The target is the septation regulator SpoVG from Heliobacterium.

Target sequence: MMVTNVKLKKFDAERKVKAVVSVTLDNAFVVHDIKVVESPKGLIVTMPSRKIRSGGYRDIAHPISQEAREMISKAVLDTFERAQIEGASTL

Starting nanobody, numbered sequentially along the chain: EVQLAESGGGLVEPGGSLRLSCAASGRTFSDLSLGWGRQAPGKQRELVATIRDNGEILYVDSVKGRFTISRDNAKNTVYLQMNSLKPEDTAVYYCNARYIDSGGRFKESWGQGTQVTVSS

Structure prediction before any mutation:
């Protein structure tokens, strides 16, 4: 399984949610609403989630292997770094 | 988790040069994406240069050709060679490290900063 595209949907260096991306896997499956979020401990990558009845959140989609998790996180990190450096807020 | 310590800042004349250094510890250095950011008075902190774990280097347009980022994995150190300095380069410069943790999550750390002042 490979990340075949990362599309930057939003980029806002001034907000807690720094970026929103879509990740395409094997040219066949897209996961929307992956976010780069600022937290007190630094930036984190979050999976799309929904609020559940008990008041918490549950991921709608997530990687289930360490290899997949690292691959997705690296692809998102690369896109985010390039946007910070090159000012890719054209979209 | 990642500790970053910058050095090499100071006062320099326009056209002069400085070399910043940053020692990193707390994680395997070769796994880090390293960079430098700066914050001028009244402005937001901006990344200006990065060097990835695979050696890929990116610069903002305002420093291309004047600044050179490099890393020495044997010394756990990232450098920023700043040449042809201008008054607008005056800022606090921060070392930056980015990595993927054991849970596969993207993480970021910043150093304490070192002041660079380019005299008018």
């Amino acid at each position: 399984m490979m990340v075949t595209n990362v599309k930057l949907k939003k980029f806002d260096a001034e907000r807690k949610v720094k970026a929103v991306v879509s990740v395409t896997l094997d040219n066949a499956f897209v996961v929307h609403d992956i976010k780069v979020v600022e937290s007190p401990k630094g930036l984190i990558v979050t999976m799309p989630s929904r609020k559940i009845r008990s008041g918490g959140y549950r991921d709608i989609a997530h990687p289930i292997s360490q290899e997949a998790r690292e691959m997705i996180s690296k692809a998102v990190l690369d896109t985010f770094e390039r946007a910070q450096i090159e000012g890719a807020s054209t979209l | 988790e990642v500790q970053l310590a910058e050095s090499g800042g100071g006062l320099v004349e326009p056209g002069g040069s400085l070399r910043l250094s940053c020692a990193a510890s707390g994680r395997t250095f070769s796994d880090l994406s390293l960079g430098w950011g700066r914050q001028a008075p009244g402005k937001q902190r901006e990344l200006v240069a990065t060097i990835r774990d695979n050696g890929e280097i990116l610069y903002v347009d305002s420093v291309k050709g004047r600044f050179t980022i490099s890393r020495d994995n044997a010394k756990n150190t990232v450098y920023l060679q700043m040449n042809s300095l201008k008054p607008e380069d005056t800022a606090v410069y921060y070392c930056n490290a980015r990595y993927i943790d054991s849970g596969g999550r993207f993480k970021e750390s910043w150093g304490q900063g070192t002041q660079v002042t380019v005299s008018s």

All the structures here, and the effect of each sequence change, are inferred from computer predictions rather than measured.

Design 1 makes the substitutions R98L and G103E in the binder's CDR3. The starting nanobody has no reliably predicted position on the target, so neither old residue has known contacts. The pair underperforms the start in silico. Its placement is also uncertain, leaving no structural explanation, and the start remains the working design.

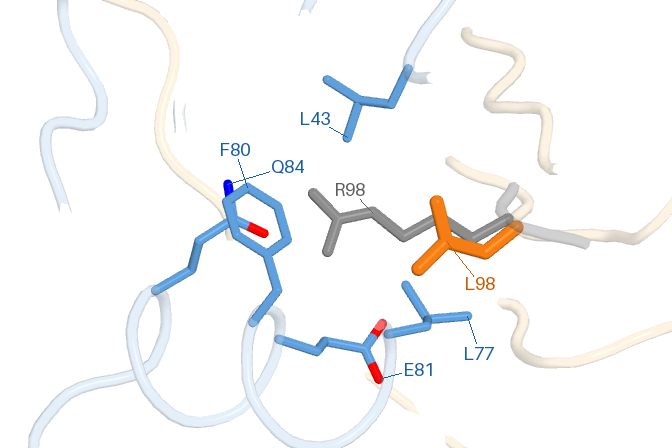
R98L near target L43, L77, F80, E81 and Q84, with the old side chain in gray, the new one in orange and target residues in blue. Each close-up shows one of several predicted models, with close polar atoms joined by dashes; the discussion ignores those that don't recur across predictions.

Design 2 tries F106I, at another CDR3 position with no established partners. In silico it performs about as well as the working design and is not adopted. The isoleucine is modelled against target V45 and L77, a chemically sensible setting for a hydrophobic side chain, but this brings no clear advantage.

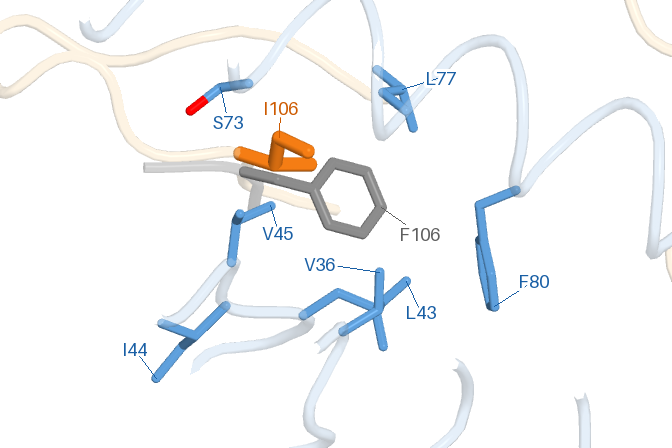
F106I with target V36, L43, I44, V45, S73, L77 and F80.

Design 3 combines L58A in CDR2 with G103L in CDR3, again without known contacts for the old residues. It underperforms in silico and is set aside. One side chain shrinks while a flexible glycine gains bulk, but with no dependable model of the complex we cannot tell which matters.

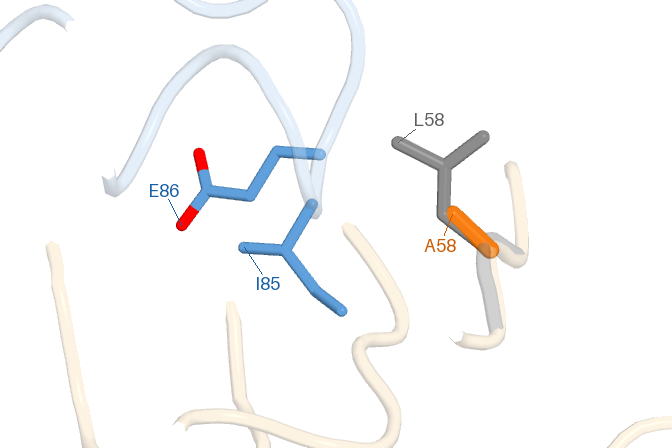
L58A near target I85 and E86, with the old binder overlaid on the new pose.

Design 4 reverses a charge in CDR2 with D53R, where the aspartate has no assigned partner. The variant underperforms the working design in silico. Its position on the target stays unresolved, so contacts cannot account for the result, and D53 is retained.

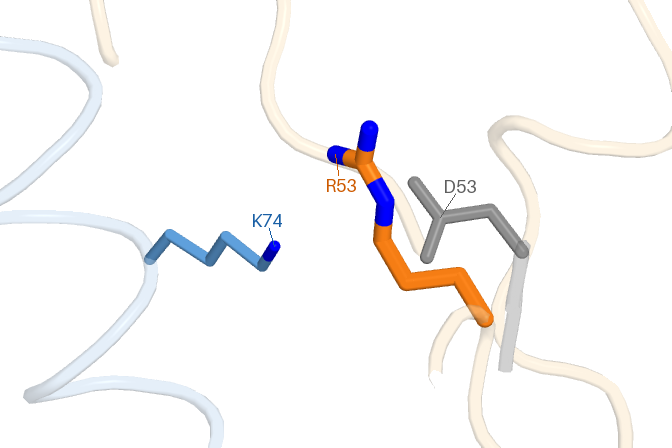
D53R beside target K74.

Design 5 changes neighboring CDR3 residues, neither yet reliably placed, through R105Y and F106W. It outperforms the start in silico and becomes the working design.

There is now an interface to read. Binder Y105 rests on the target's loop residues K41 and G42 and on I44 in the adjoining strand. Binder W106 makes a backbone-to-backbone hydrogen bond with target L43, lies against L43, L77 and E81, and also hydrogen-bonds to E81. The pair plausibly helps by anchoring CDR3 between the target's strand and helix, although this comparison cannot divide the credit.

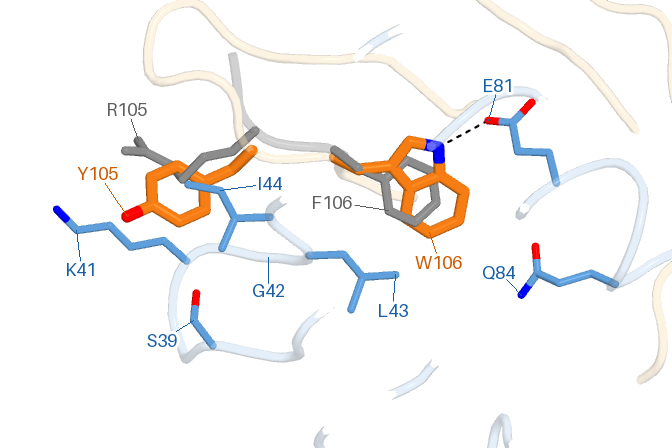
R105Y and F106W with target S39, K41, G42, L43, I44, E81 and Q84, the old binder overlaid on the new pose.

Design 6 introduces L58W and Y105L. Binder L58 lies against R82 and I85 on the target helix, while Y105 covers target K41, G42 and I44. This combination underperforms by a wide margin in silico and is discarded. The binder can no longer be placed with confidence. Tryptophan may crowd the helix, leucine may cover the loop less well than a flat ring, or both.

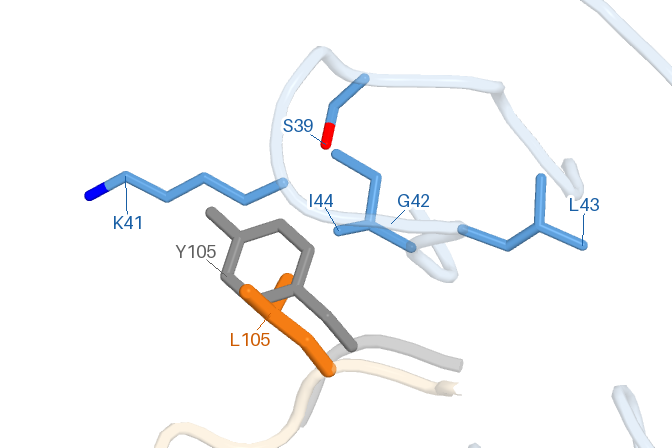
Y105L with target S39, K41, G42, L43 and I44.

Design 7 pairs Y59F with Y105E. Binder Y59, in CDR2, only grazes target I85, and Y105 sits on the patch around target G42. In silico the variant underperforms, so the working design stands.

The binder shifts. F59 brushes target I85 and E86, E105 finds no consistent partner, and binder K107 loses its hydrogen bond to the backbone of target K41. Binder S33 and T50 now reach target E81, and V60 reaches I85, evidently without compensating. Loss of the grip on the loop is a likely cause, though Y59F may contribute.

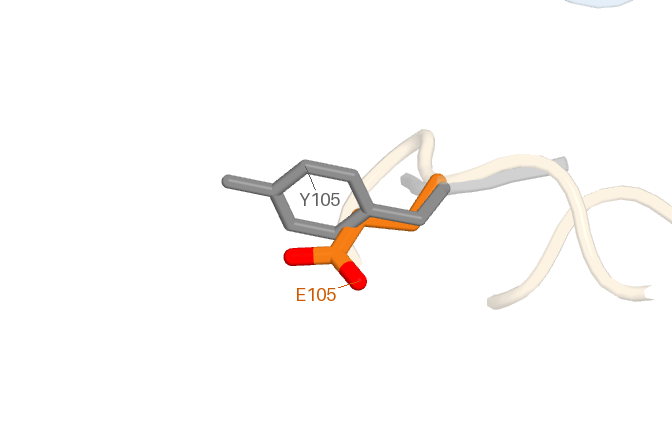
Y105E with the old binder overlaid on the new pose and no target residue near enough to draw.

Design 8 places asparagine at two CDR3 positions, R98N and W106N. Binder R98 leans on target E81 and forms a salt bridge with it, while W106 contacts target L43, L77 and E81. The design underperforms heavily in silico and is dropped. No trustworthy arrangement remains. Asparagine is short and neutral, so it probably replaces neither the charge at 98 nor the nonpolar surface at 106.

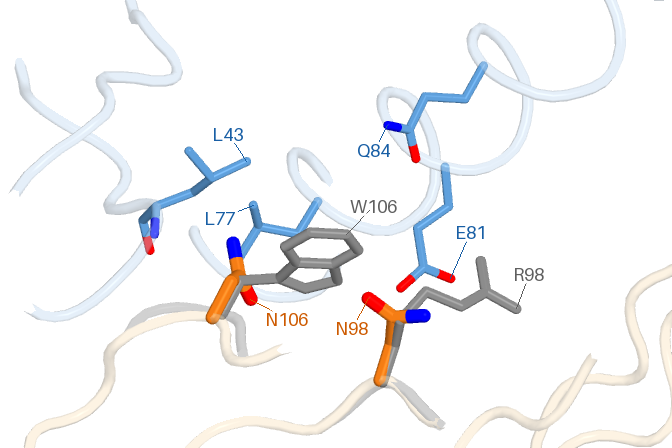
R98N and W106N with target L43, L77, E81 and Q84, the variant overlaid on the earlier design's pose.

Design 9 makes Y105A alone, removing the ring that lies over target K41, G42 and I44. It underperforms in silico, and the tyrosine stays. Alanine makes only glancing contact with target K41, L43 and I44, while binder V60 gains contact with target I85. This single change supports a role for the tyrosine side chain itself. Glycine leaves the target backbone exposed, and a broad ring can presumably cover it as a methyl group cannot.

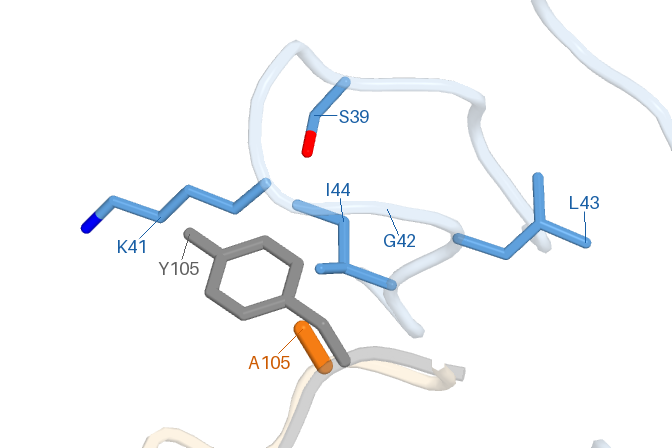
Y105A with target S39, K41, G42, L43 and I44.

Design 10 carries R52L and W106L. Binder R52, in CDR2, forms salt bridges with target D78 and E81 but also sits near the positive R82. W106 rests on target L43, L77 and E81. The result is level with the working design in silico, and neither substitution is taken forward.

L52 lies against target E81, and L106 keeps the backbone hydrogen bond to L43 and the packing on L43 and L77. Binder D53 ends up near the like-charged target D78. Relief from repulsion by R82 may offset the lost polar bonds. At 106, an aromatic ring appears dispensable in this combination.

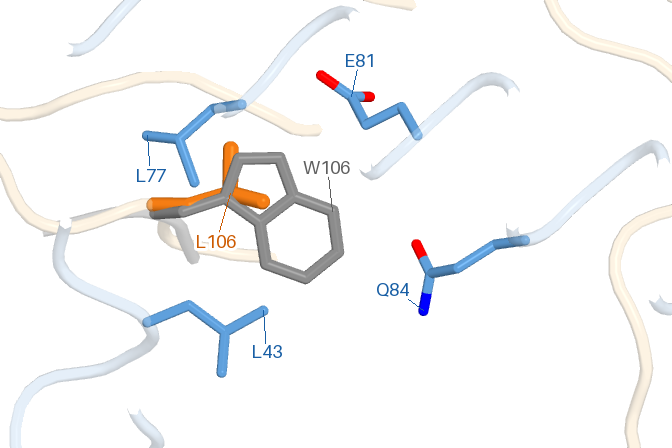
W106L with target L43, L77, E81 and Q84.

Design 11 alters CDR2 with R52Y and Y59A. The arginine pairs with target D78 and E81, and the tyrosine just reaches target I85. In silico this design underperforms severely and is rejected, with no dependable placement left. Lost salt bridges are an incomplete explanation, since design 10 tolerates their removal. A rigid ring may fit poorly at 52, or Y59 may support the binder's own structure.

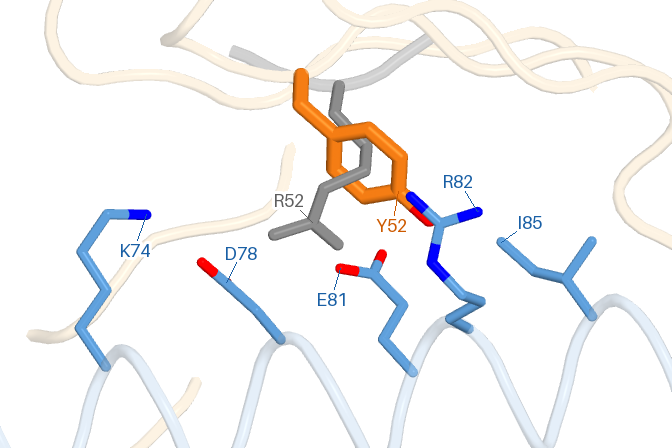
R52Y with target K74, D78, E81, R82 and I85.

Design 12 tests L58E, replacing the leucine that rests on target R82 and I85. It underperforms the working design by a large margin in silico, so L58 is kept. The model no longer settles on a binding position. Glutamate might seem a natural partner for R82, but the leucine probably serves to cover I85 and the hydrocarbon stem of the arginine. A charged target residue can offer a nonpolar surface as well as a charge.

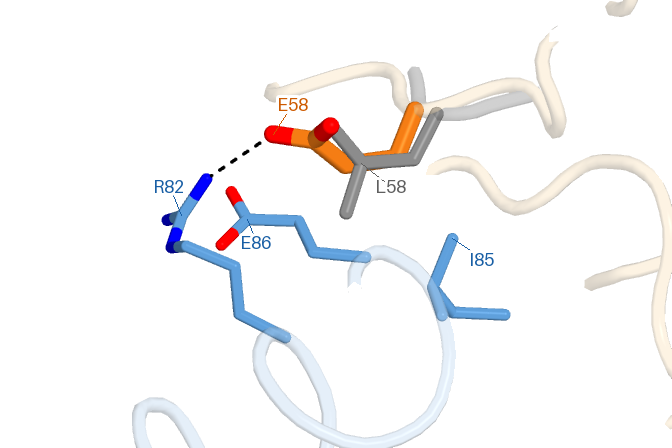
L58E with target R82, I85 and E86.

Design 13 neutralizes two CDR2 acids through D53Y and E56Q. Binder D53 forms a salt bridge with target K74, and E56 forms one with target R82. The pair underperforms in silico and is not kept. Its placement is uncertain, so new contacts cannot be read. Weaker charge complementarity with the helix is a reasonable inference, though the bulk of the tyrosine could also matter.

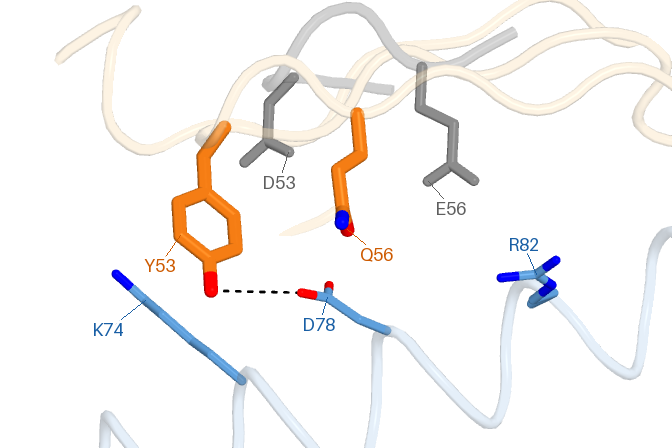
D53Y and E56Q with target K74, D78 and R82.

Design 14 combines R98D with Y105R, changing the binder's salt-bridge partner for target E81 and the ring over target K41, G42 and I44. It underperforms sharply in silico, leaving the working design unchanged. No convincing complex emerges. Each substitution could bring like charges together, aspartate near E81 and arginine near K41, and their effects cannot be separated here.

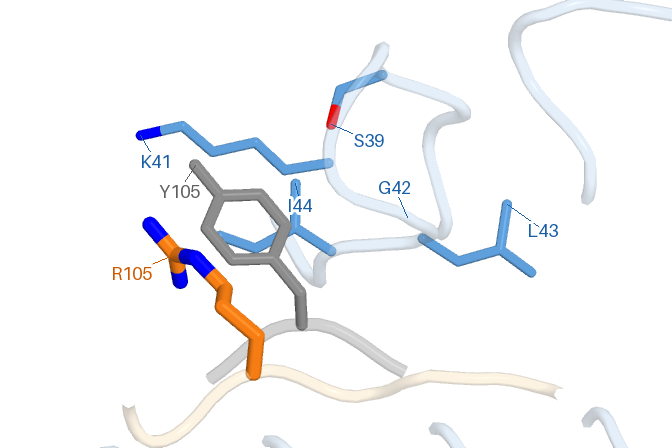
Y105R with target S39, K41, G42, L43 and I44, the variant overlaid on the earlier design's pose.

Design 15 makes only R98S, at the arginine that packs and pairs with target E81. In silico the variant greatly underperforms, and R98 stays. The binder loses its well-defined position even though serine adds neither bulk nor a repelling charge. This suggests that the arginine's reach and positive charge are needed, consistent with the poorer designs containing leucine, asparagine or aspartate here.

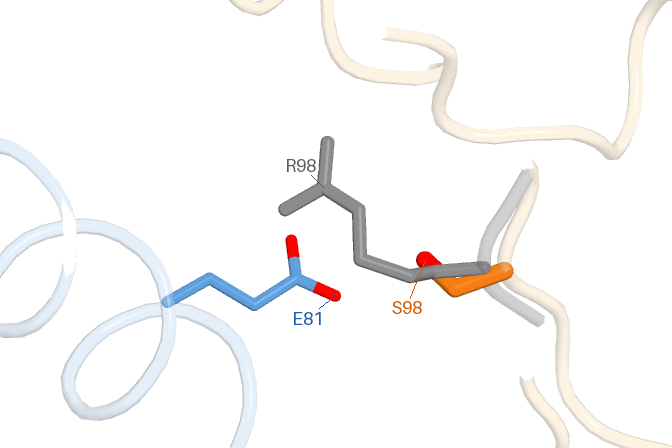
R98S near target E81, the variant overlaid on the earlier design's pose.

Design 16 introduces W106R. The tryptophan lies against target L43, L77 and E81, hydrogen-bonding to the L43 backbone and to E81. The substitution outperforms the working design in silico and is carried forward.

Arginine preserves the backbone bond and the packing on L43 and L77, and it now forms a salt bridge with E81. It probably suits this site because its stem can lie on hydrophobic residues while its charged tip reaches the acid.

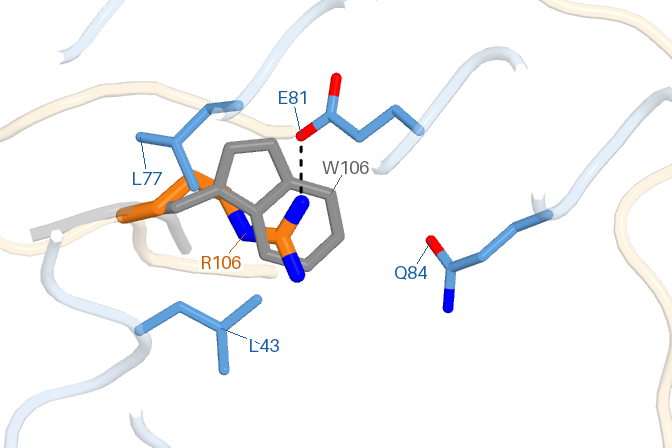
W106R with target L43, L77, E81 and Q84.

Design 17 joins R52L to the CDR3 substitution I100L. Binder R52 bonds with target D78 and E81 while lying close to R82, and I100 touches target K74 and L77. This design outperforms design 16 in silico and replaces it as the working design.

L52 now rests on target D78 and R82, and L100 on E70 and K74. Binder D53 trades its salt bridge with K74 for packing and gains a backbone hydrogen bond to D78, despite their like charges. Packing of binder L47 on target I85 and of binder K107 on target K41 is lost. With binder R98 and R106 both pairing with E81, R52 may be expendable, and removing it avoids repulsion from R82. Still, R52L gave no net gain alongside W106L, and neither substitution is tested alone.

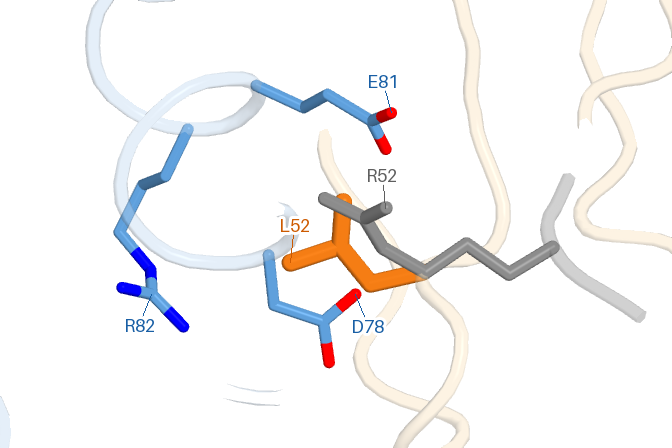
R52L with target D78, E81 and R82.

Design 18 applies Y105R by itself, exchanging the ring on target K41, G42 and I44 for the starting residue. It underperforms dramatically in silico and is discarded. Arginine still touches K41 and I44 but no longer covers G42. In CDR2, L52 loses target R82, and D53 returns to its salt bridge with K74, giving up its packing there and its backbone bond to D78. As with alanine, loss of the flat ring probably matters, perhaps compounded by a positive charge near K41.

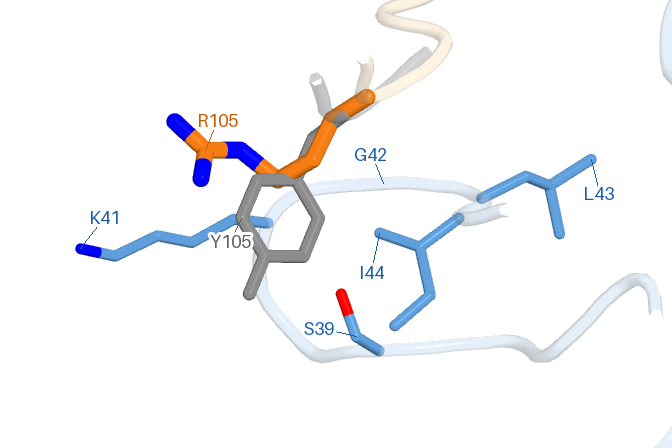
Y105R with target S39, K41, G42, L43 and I44.

Design 19 brings together E56S and L100F. Binder E56 forms a salt bridge with target R82, and L100 lies on target E70 and K74. In silico the pair underperforms the working design and is not adopted.

Serine scarcely reaches R82, while phenylalanine settles on target S73, K74 and L77. Binder K107 regains its packing on target K41, and D53 loses its packing on K74. The missing salt bridge is a plausible cause, in line with design 13, but the larger residue at 100 may share responsibility.

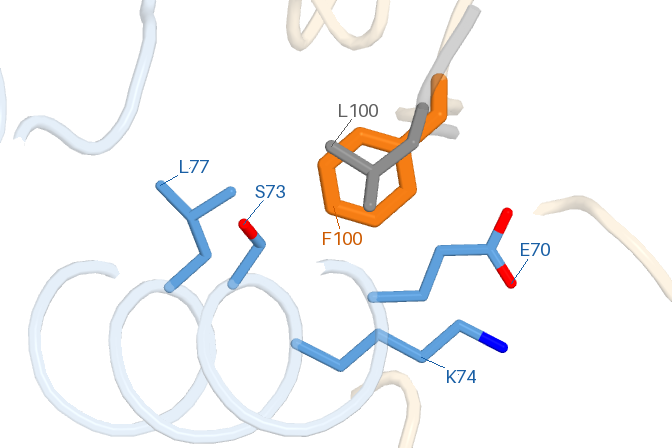
L100F with target E70, S73, K74 and L77.

The best overall is design 17, which carries R52L, I100L, R105Y and F106R. It far outperforms the starting nanobody in silico and has a confidently predicted interface.

Final sequence: EVQLAESGGGLVEPGGSLRLSCAASGRTFSDLSLGWGRQAPGKQRELVATILDNGEILYVDSVKGRFTISRDNAKNTVYLQMNSLKPEDTAVYYCNARYLDSGGYRKESWGQGTQVTVSS

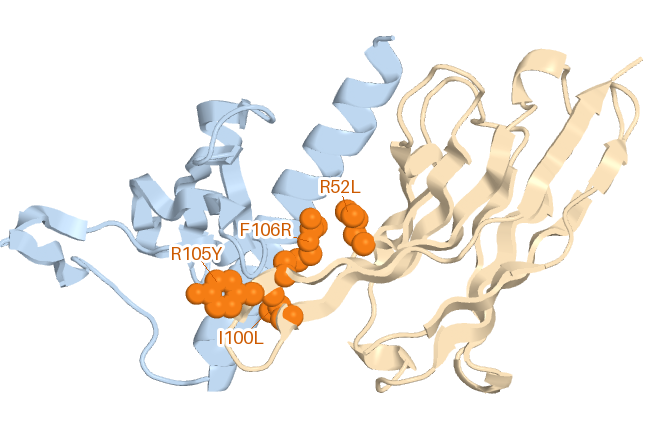
The final complex, with the target in pale blue, the binder in pale orange and side chains that differ from the start as orange spheres.

The predictions favor a binder that holds the target's K41 to I44 loop and strand together with the helix running from E70 to S89. In CDR3, they favor tyrosine at 105 to cover target K41, G42 and I44, and arginine at 98 to pair with target E81. Position 106 bonds to the L43 backbone and does best with arginine, which combines packing on L43 and L77 with a salt bridge to E81.

Along the helix, the preferred design uses leucines at binder positions 52, 58 and 100 to cover target I85 and the stems of charged residues. The evidence is most direct for L58, since L52 and L100 are favored only as a pair. Keeping the binder's acids D53 and E56, near target K74 and R82, also appears useful. The models add supporting contacts from binder N54 to target D78, V60 to I85, D61 to S89 and K107 to the K41 backbone.

The clearest things to avoid, on these predictions, are a small or charged residue at 105, an acid at 58 and loss of the arginine at 98. Larger rings at 52, 53, 58 and 100 appear only in poorer designs, but always with a second substitution, so that warning is less certain.